The target is an FCD domain protein from Paracoccus. Its site combines helices and loops, offering nonpolar side chains, exposed backbone and several charges to a 63-residue helical minibinder.

Target: MSPDPSRSTDPTALLDQFEALGEISALCATLAARRAPLAEMQALEDLVNRIEEADPHAFRQASLDLHDRICRLTKNAELGGLAAGLRTRLAPLWPVWPVGDDRRQRAMHEYRALAEAICDRDEDQAAIVMRGHLRALSREVLFTAGVCPTDLV

Starting binder: SLEELREDLEIHQNSYAIIEAKRNAAVAAGLPSDSEAIVDYEEGMSFLEGDMAVLREMIAEAQ

Computed backbone of the complex, before any changes:
């Protein structure tokens, strides 16, 4: 098997990229909770419902679309652009899970909690859920690269 | 595609072998089963086993 064609084969660089994405995306979730127009709340919930029923290929794209939607709801194009840039580099590593997979179910719980926090205007909870979601994803991506947290001490 | 699925499976198999070797080395070095290192290695192996099972099923359905 040839090496992963992404530039993410260096575990330290990969961890740095996910850490940066996690913090920037948490800020995006905070601002989305603060700034999202009420008219957008139903559309946000509808998007989460569509992710839950997506086939594996569509699940990855719909998950990335949710992150893009949250970035647009911040009303801060600079912050959204930073998050989108990191997400584009990491998108090939985003999971494709069939319906029924335990990790997909966990991600769906996180997506619903995120949408609920945004709809409730709970800035702190939106940030906490987003950061935890991306931290969990980063651990999974490291395992796929053959690396565990204990290797990086 | 079927080719992408097979490539993903091979990547997961290689990573599993890497983590398993680290776990086995830690056991041989005398680390107890509840040490942070062995727990982390076993978590990684369990995660990869789940992924490989899903990938194998998807490959079988695509053939």
């Amino acid at each position: 098997m040839s090496p992963d064609p992404s530039r993410s084969t260096d575990p330290t660089a990969l961890l740095d990229q996910f850490e940066a994405l996690g913090e920037i995306s948490a800020l995006c979730a905070t601002l989305a909770a603060r700034r999202a127009p009420l008219a957008e709340m139903q559309a946000l919930e509808d998007l989460v419902n569509r992710i839950e029923e997506a086939d594996p290929h569509a699940f990855r794209q719909a998950s990335l679309d949710l992150h893009d939607r949250i970035c647009r709801l911040t009303k801060n194009a600079e912050l959204g652009g930073l998050a989108a840039g990191l997400r584009t580099r990491l998108a090939p590593l985003w999971p494709v899970w069939p319906v029924g997979d335990d990790r997909r179910q966990r991600a769906m719980h996180e997506y619903r909690a995120l949408a609920e926090a945004i709809c409730d205007r709970d800035e702190d909870q939106a940030a906490i859920v987003m950061r935890g979601h991306l931290r969990a994803l980063s651990r999974e991506v490291l395992f796929t690269a053959g690396v565990c947290p204990t290797d990086l001490v | 595609s079927l080719e992408e699925l097979r490539e993903d499976l091979e990547i997961h198999q290689n990573s599993y072998a890497i983590i398993e070797a680290k776990r086995n080395a830690a056991v041989a070095a005398g680390l107890p089963s509840d040490s942070e290192a062995i727990v982390d290695y076993e978590e990684g192996m369990s995660f990869l086993e789940g992924d490989m099972a899903v990938l194998r099923e998807m490959i079988a359905e695509a053939q």

At the outset, binder helix 1 lies against target T144, G146, C148 and D151, while helix 2 runs from target T150 past F143 and R103 to P98. All structures and effects on binding described here are computational predictions, not measurements. Each design mutates the working design, the best binder so far.

## Design 1: E10F/Y41E

E10F/Y41E is expected to weaken the complex greatly. Binder E10, on helix 1, has no steady contact, but Y41, on helix 2, packs against target C148 and T150 and hydrogen-bonds to D151. Glutamate would replace that ring with a charge near an acid, a plausible cost, though the variant has no reliable pose to confirm it.

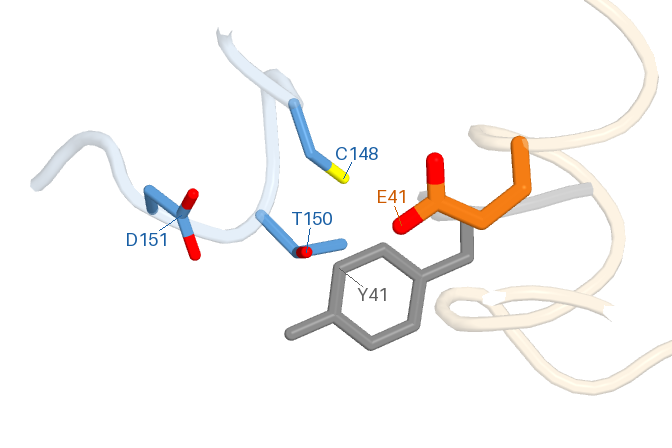
Y41E beside target C148, T150 and D151, with the old side chain gray, the new one orange and target residues blue. Each close-up shows one of several predicted models, with close polar atoms joined by dashes; a bond that most other predictions lack is treated as absent in the text.

## Design 2: K22N/Y41N

The binder with K22N/Y41N should bind far less avidly than the working design. Binder K22, on helix 1, forms a salt bridge with target D151 and hydrogen-bonds to the G146 backbone. Short, neutral asparagines may lose both binder links to D151, but the model cannot place this variant confidently.

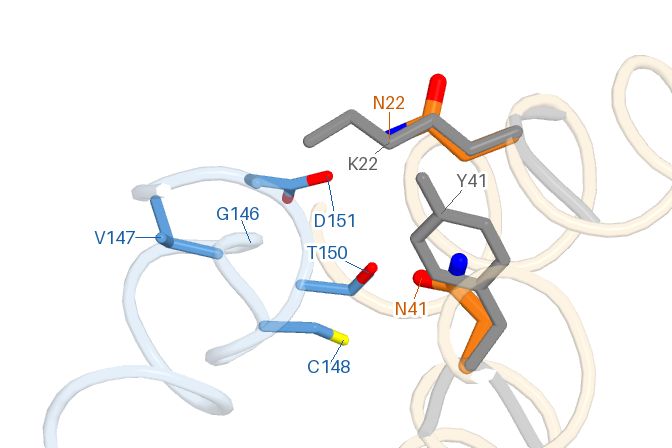
K22N/Y41N laid onto the earlier pose, near target G146, C148, T150 and D151.

## Design 3: D51Q

The computed verdict on D51Q is improved binding. This helix 2 position gives up a salt bridge with target R103, packs against P95 and V96, and hydrogen-bonds to the V96 backbone. The longer, neutral amide appears to suit that loop. Binder D8, H12 and I18 also gain contacts, and the mutation is carried forward.

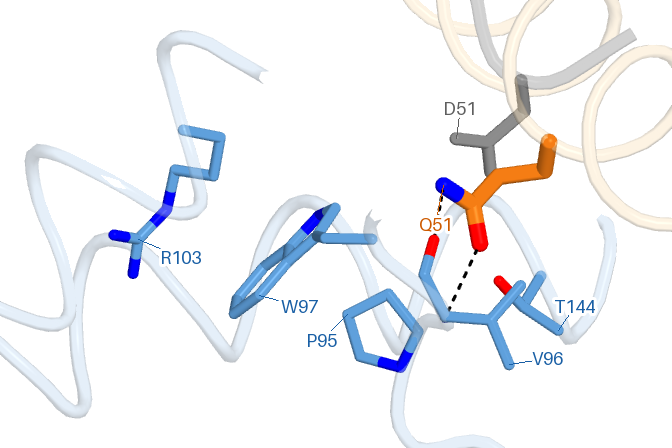
D51Q with target P95, V96 and R103.

## Design 4: M58Q

With M58Q, predicted affinity is retained. Binder M58 rests on target P56 and H57, whereas glutamine finds no steady partner, and binder D8, Q51 and L55 each lose a contact. These interactions seem to contribute little. The working design keeps M58.

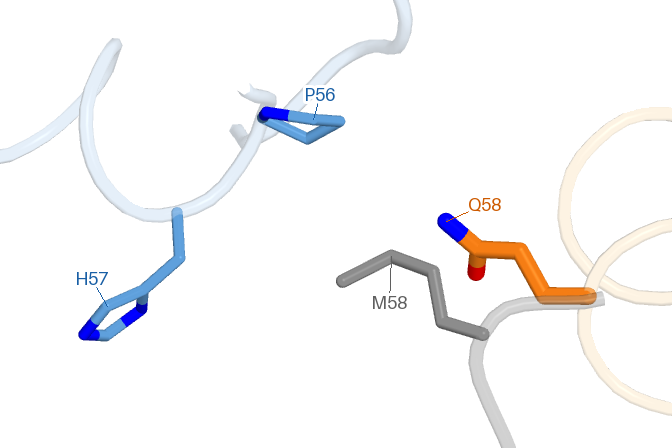
M58Q near target P56 and H57.

## Design 5: H12R/S15G

H12R/S15G is expected to strengthen the complex. On helix 1, R12 keeps the histidine's packing on target T144 and adds hydrogen bonds to the P92 and W94 backbone, despite the like charge of nearby R60. Glycine gives up the serine's bonds to the target T144 and G146 backbone but may let the helix sit closer. Both are carried forward, their contributions unresolved.

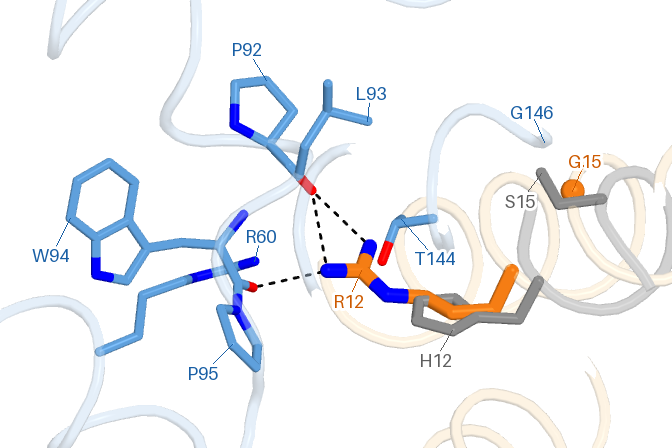
H12R/S15G with target R60, P92, W94, T144 and G146.

## Design 6: D40E

The binder with D40E should bind about as avidly as the working design. On helix 2, glutamate keeps the aspartate's contacts with target P149 and T150, reaches F143 and C148, and forms a salt bridge with R139. Binder A37 and Y41 lose their packing on target T150, perhaps cancelling the gain. D40 stays.

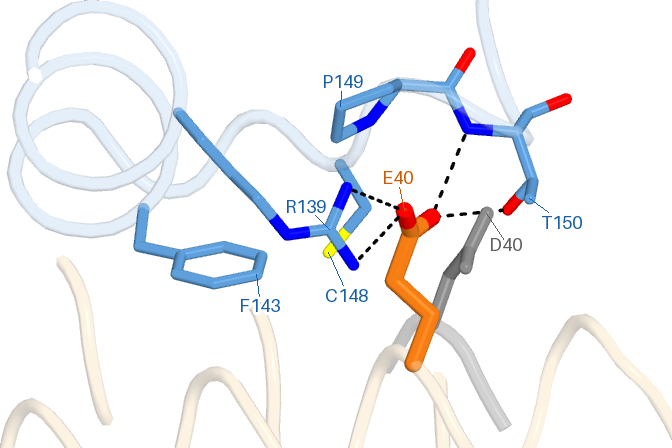
D40E with target R139, F143, C148, P149 and T150.

## Design 7: D8S/I18K

The computed verdict on D8S/I18K is reduced binding. On helix 1, serine trades the aspartate's salt bridge with target R60 and hydrogen bond to H57 for a hydrogen bond to R60. Lysine packs on target G146 as isoleucine does. Lost charge pairing may contribute, although Design 4 loses that bridge without evident cost.

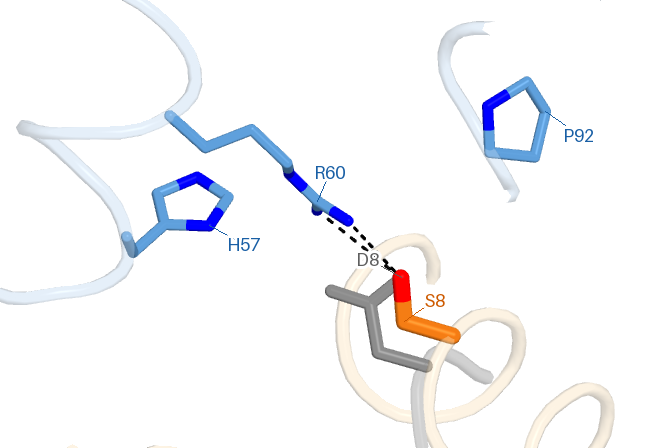
D8S with target H57, R60 and P92.

## Design 8: F47S/G50A

With F47S/G50A, predicted affinity improves. On helix 2, F47 packs against target P95, E140 and F143; serine instead hydrogen-bonds to W97 and E140 and touches R103. A50 adds packing on target P98, and binder S46 gains a hydrogen bond to target R103. A small hydroxyl may suit these polar neighbors, while alanine generally stabilizes helices. The pair is carried forward.

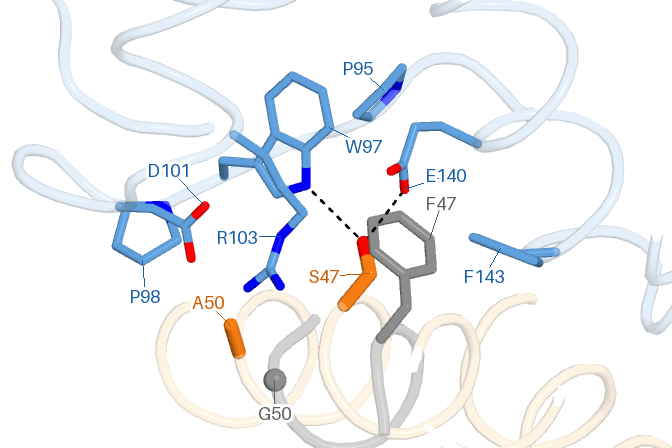
F47S/G50A with target W97, P98, R103, E140 and F143.

## Design 9: R12K/E36Y

R12K/E36Y is expected to leave the complex about as stable. Lysine replaces the arginine's backbone bonds with hydrogen bonds to the target L93 backbone and T144, apparently an adequate substitute. On helix 2, Y36 loses the glutamate's packing on target T150. Neither is kept.

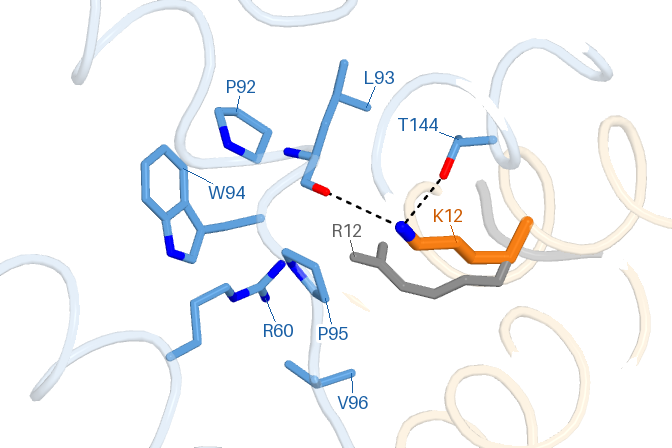
R12K with target P92, L93, W94 and T144.

## Design 10: A37Y/D40V

The binder with A37Y/D40V should roughly match the working design in avidity. Y37 touches target T150 as alanine does, and V40 exchanges target P149 for F143 and C148 while keeping T150. Binder Y41 loses its hydrogen bond to target D151, suggesting that this bond is dispensable. The pair is set aside.

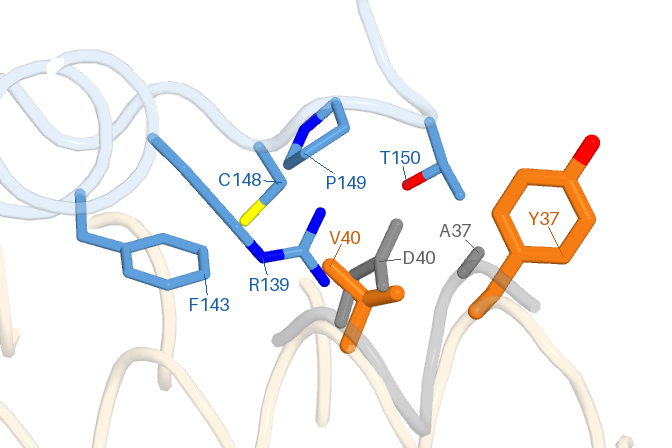
A37Y/D40V near target F143, C148, P149 and T150.

## Design 11: I11Y/R12H

The computed verdict on I11Y/R12H is essentially unchanged binding. Binder I11 touches target R7; tyrosine instead packs on T9, L93 and T144 and hydrogen-bonds to both threonines. H12 keeps only the packing on target T144. Either tyrosine compensates or the arginine's bonds matter little. Neither mutation is retained.

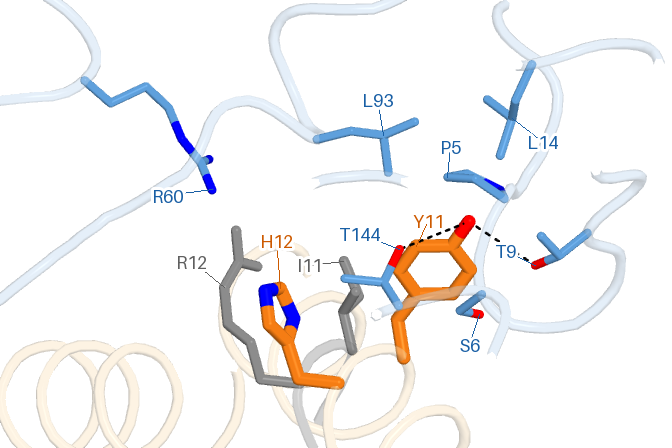
I11Y/R12H with target T9, R60, L93 and T144.

## Design 12: E43Q/S47N

With E43Q/S47N, predicted affinity is diminished. On helix 2, Q43 reduces a salt bridge with target R139 to a hydrogen bond and loses packing on F143. N47 keeps the serine's hydrogen bonds and adds packing on target W97 and F143. The lost charge or the extra bulk could be responsible.

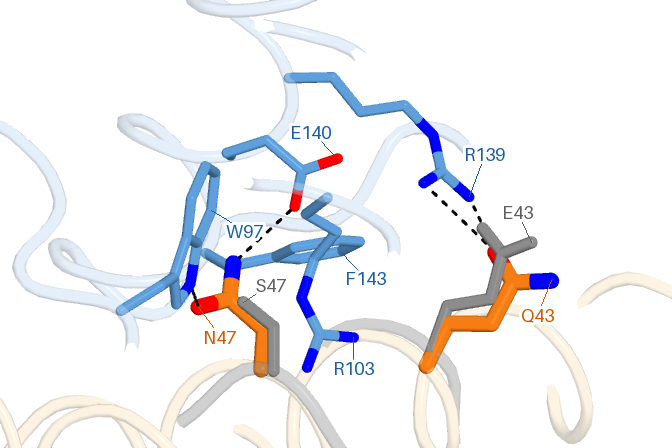
E43Q/S47N with target W97, R139, E140 and F143.

## Design 13: L48F

L48F is expected to weaken the complex severely. Leucine and phenylalanine both pack from helix 2 against target F143 and T144, and binder E43 even gains a salt bridge with target R103. The contacts do not explain the loss; the ring may simply be too large.

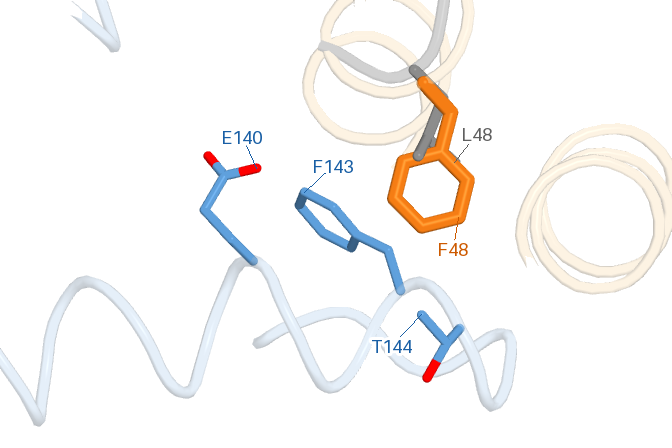
L48F with target E140, F143 and T144.

## Design 14: G44D/L48Y

The binder with G44D/L48Y should bind far less avidly than the working design. Binder G44 only grazes target F143, so aspartate would bring bulk and charge toward a nonpolar ring, while position 48 again becomes aromatic. Crowding is plausible, but no dependable pose emerges.

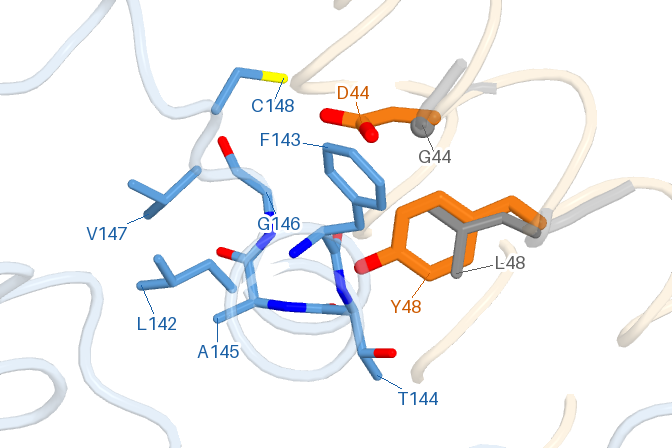
G44D/L48Y laid onto the earlier pose, near target F143 and T144.

## Design 15: L5M/E43K

The computed verdict on L5M/E43K is little change in binding. M5, on helix 1, brushes target H57, where leucine has no steady contact. K43 loses the salt bridge with target R139 but still packs on F143. This suggests that Design 12 suffers from the lost packing or from N47, more than from charge. Neither mutation is kept.

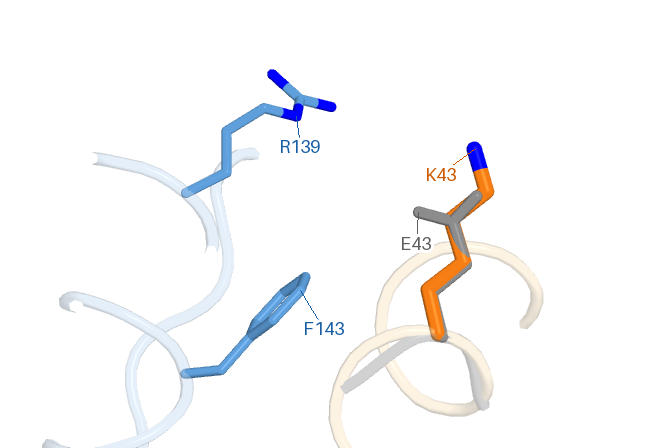
E43K with target R139 and F143.

## Design 16: L48G/V54A

With L48G/V54A, predicted affinity is retained. G48 loses the leucine's packing on target F143 and T144, while A54 touches target P56 and P98 as valine does. Position 48 thus appears to tolerate a gap much better than a ring. The working design stands.

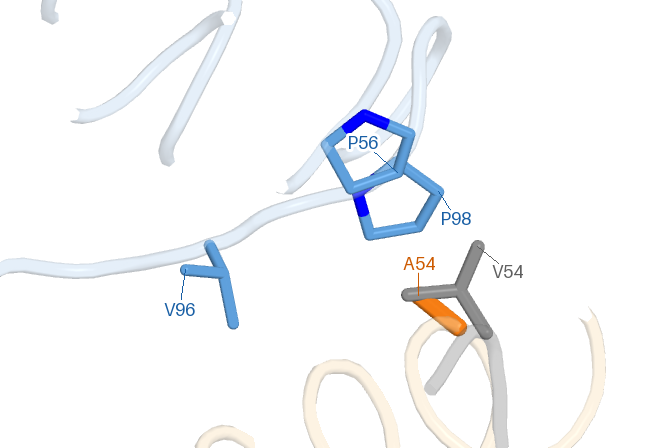
V54A with target P56, V96 and P98.

## Design 17: G15E/K22Q

G15E/K22Q is expected to weaken the complex greatly. Binder G15 skims target F143 through G146, probably leaving little room for glutamate, and Q22 cannot form the lysine's salt bridge with target D151. Without a credible pose, neither explanation is established.

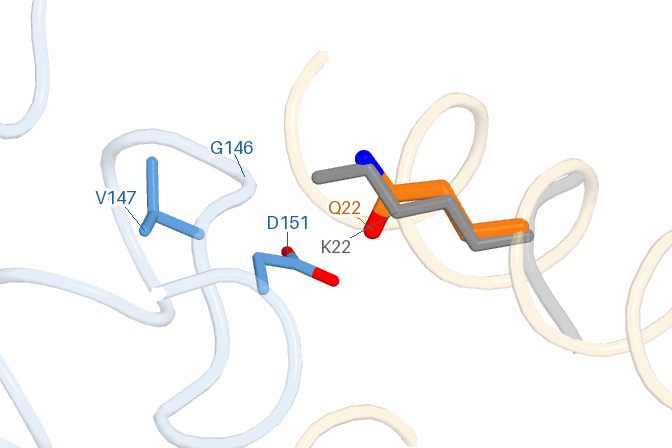
K22Q laid onto the earlier pose, near target G146, V147 and D151.

## What the target favors

The best binder is Design 8, carrying H12R/S15G/F47S/G50A/D51Q. It has a confidently modelled interface and is predicted to bind far better than the start.

Final binder: SLEELREDLEIRQNGYAIIEAKRNAAVAAGLPSDSEAIVDYEEGMSSLEAQMAVLREMIAEAQ

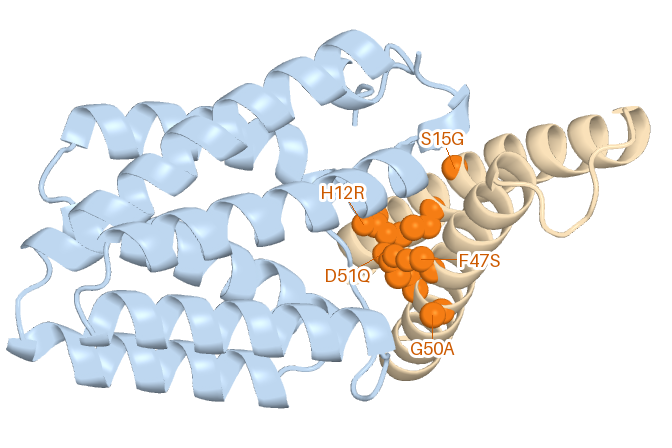
The final complex, with the target pale blue, the binder pale orange and side chains that differ from the start as orange spheres.

The predictions favor a binder that fits closely around target F143 to C148 and hydrogen-bonds to the P92 to W97 stretch. The clearest gain comes from binder Q51, a neutral amide reaching the target V96 backbone. Small binder residues are favored at 15, 44, 47 and 50, though the evidence comes from paired mutations: glycine at the first two, serine facing target W97 and E140, and alanine against P98.

Binder K22 and Y41, a cation and a ring beside target D151, are best preserved, as are D8 and I18, although none is tested alone. Binder R12 supplies backbone hydrogen bonds but appears replaceable, and positions 36, 37, 40, 54 and 58 tolerate change. The predictions argue against aromatic residues at binder position 48 and, less directly, against acids at 15, 41 and 44.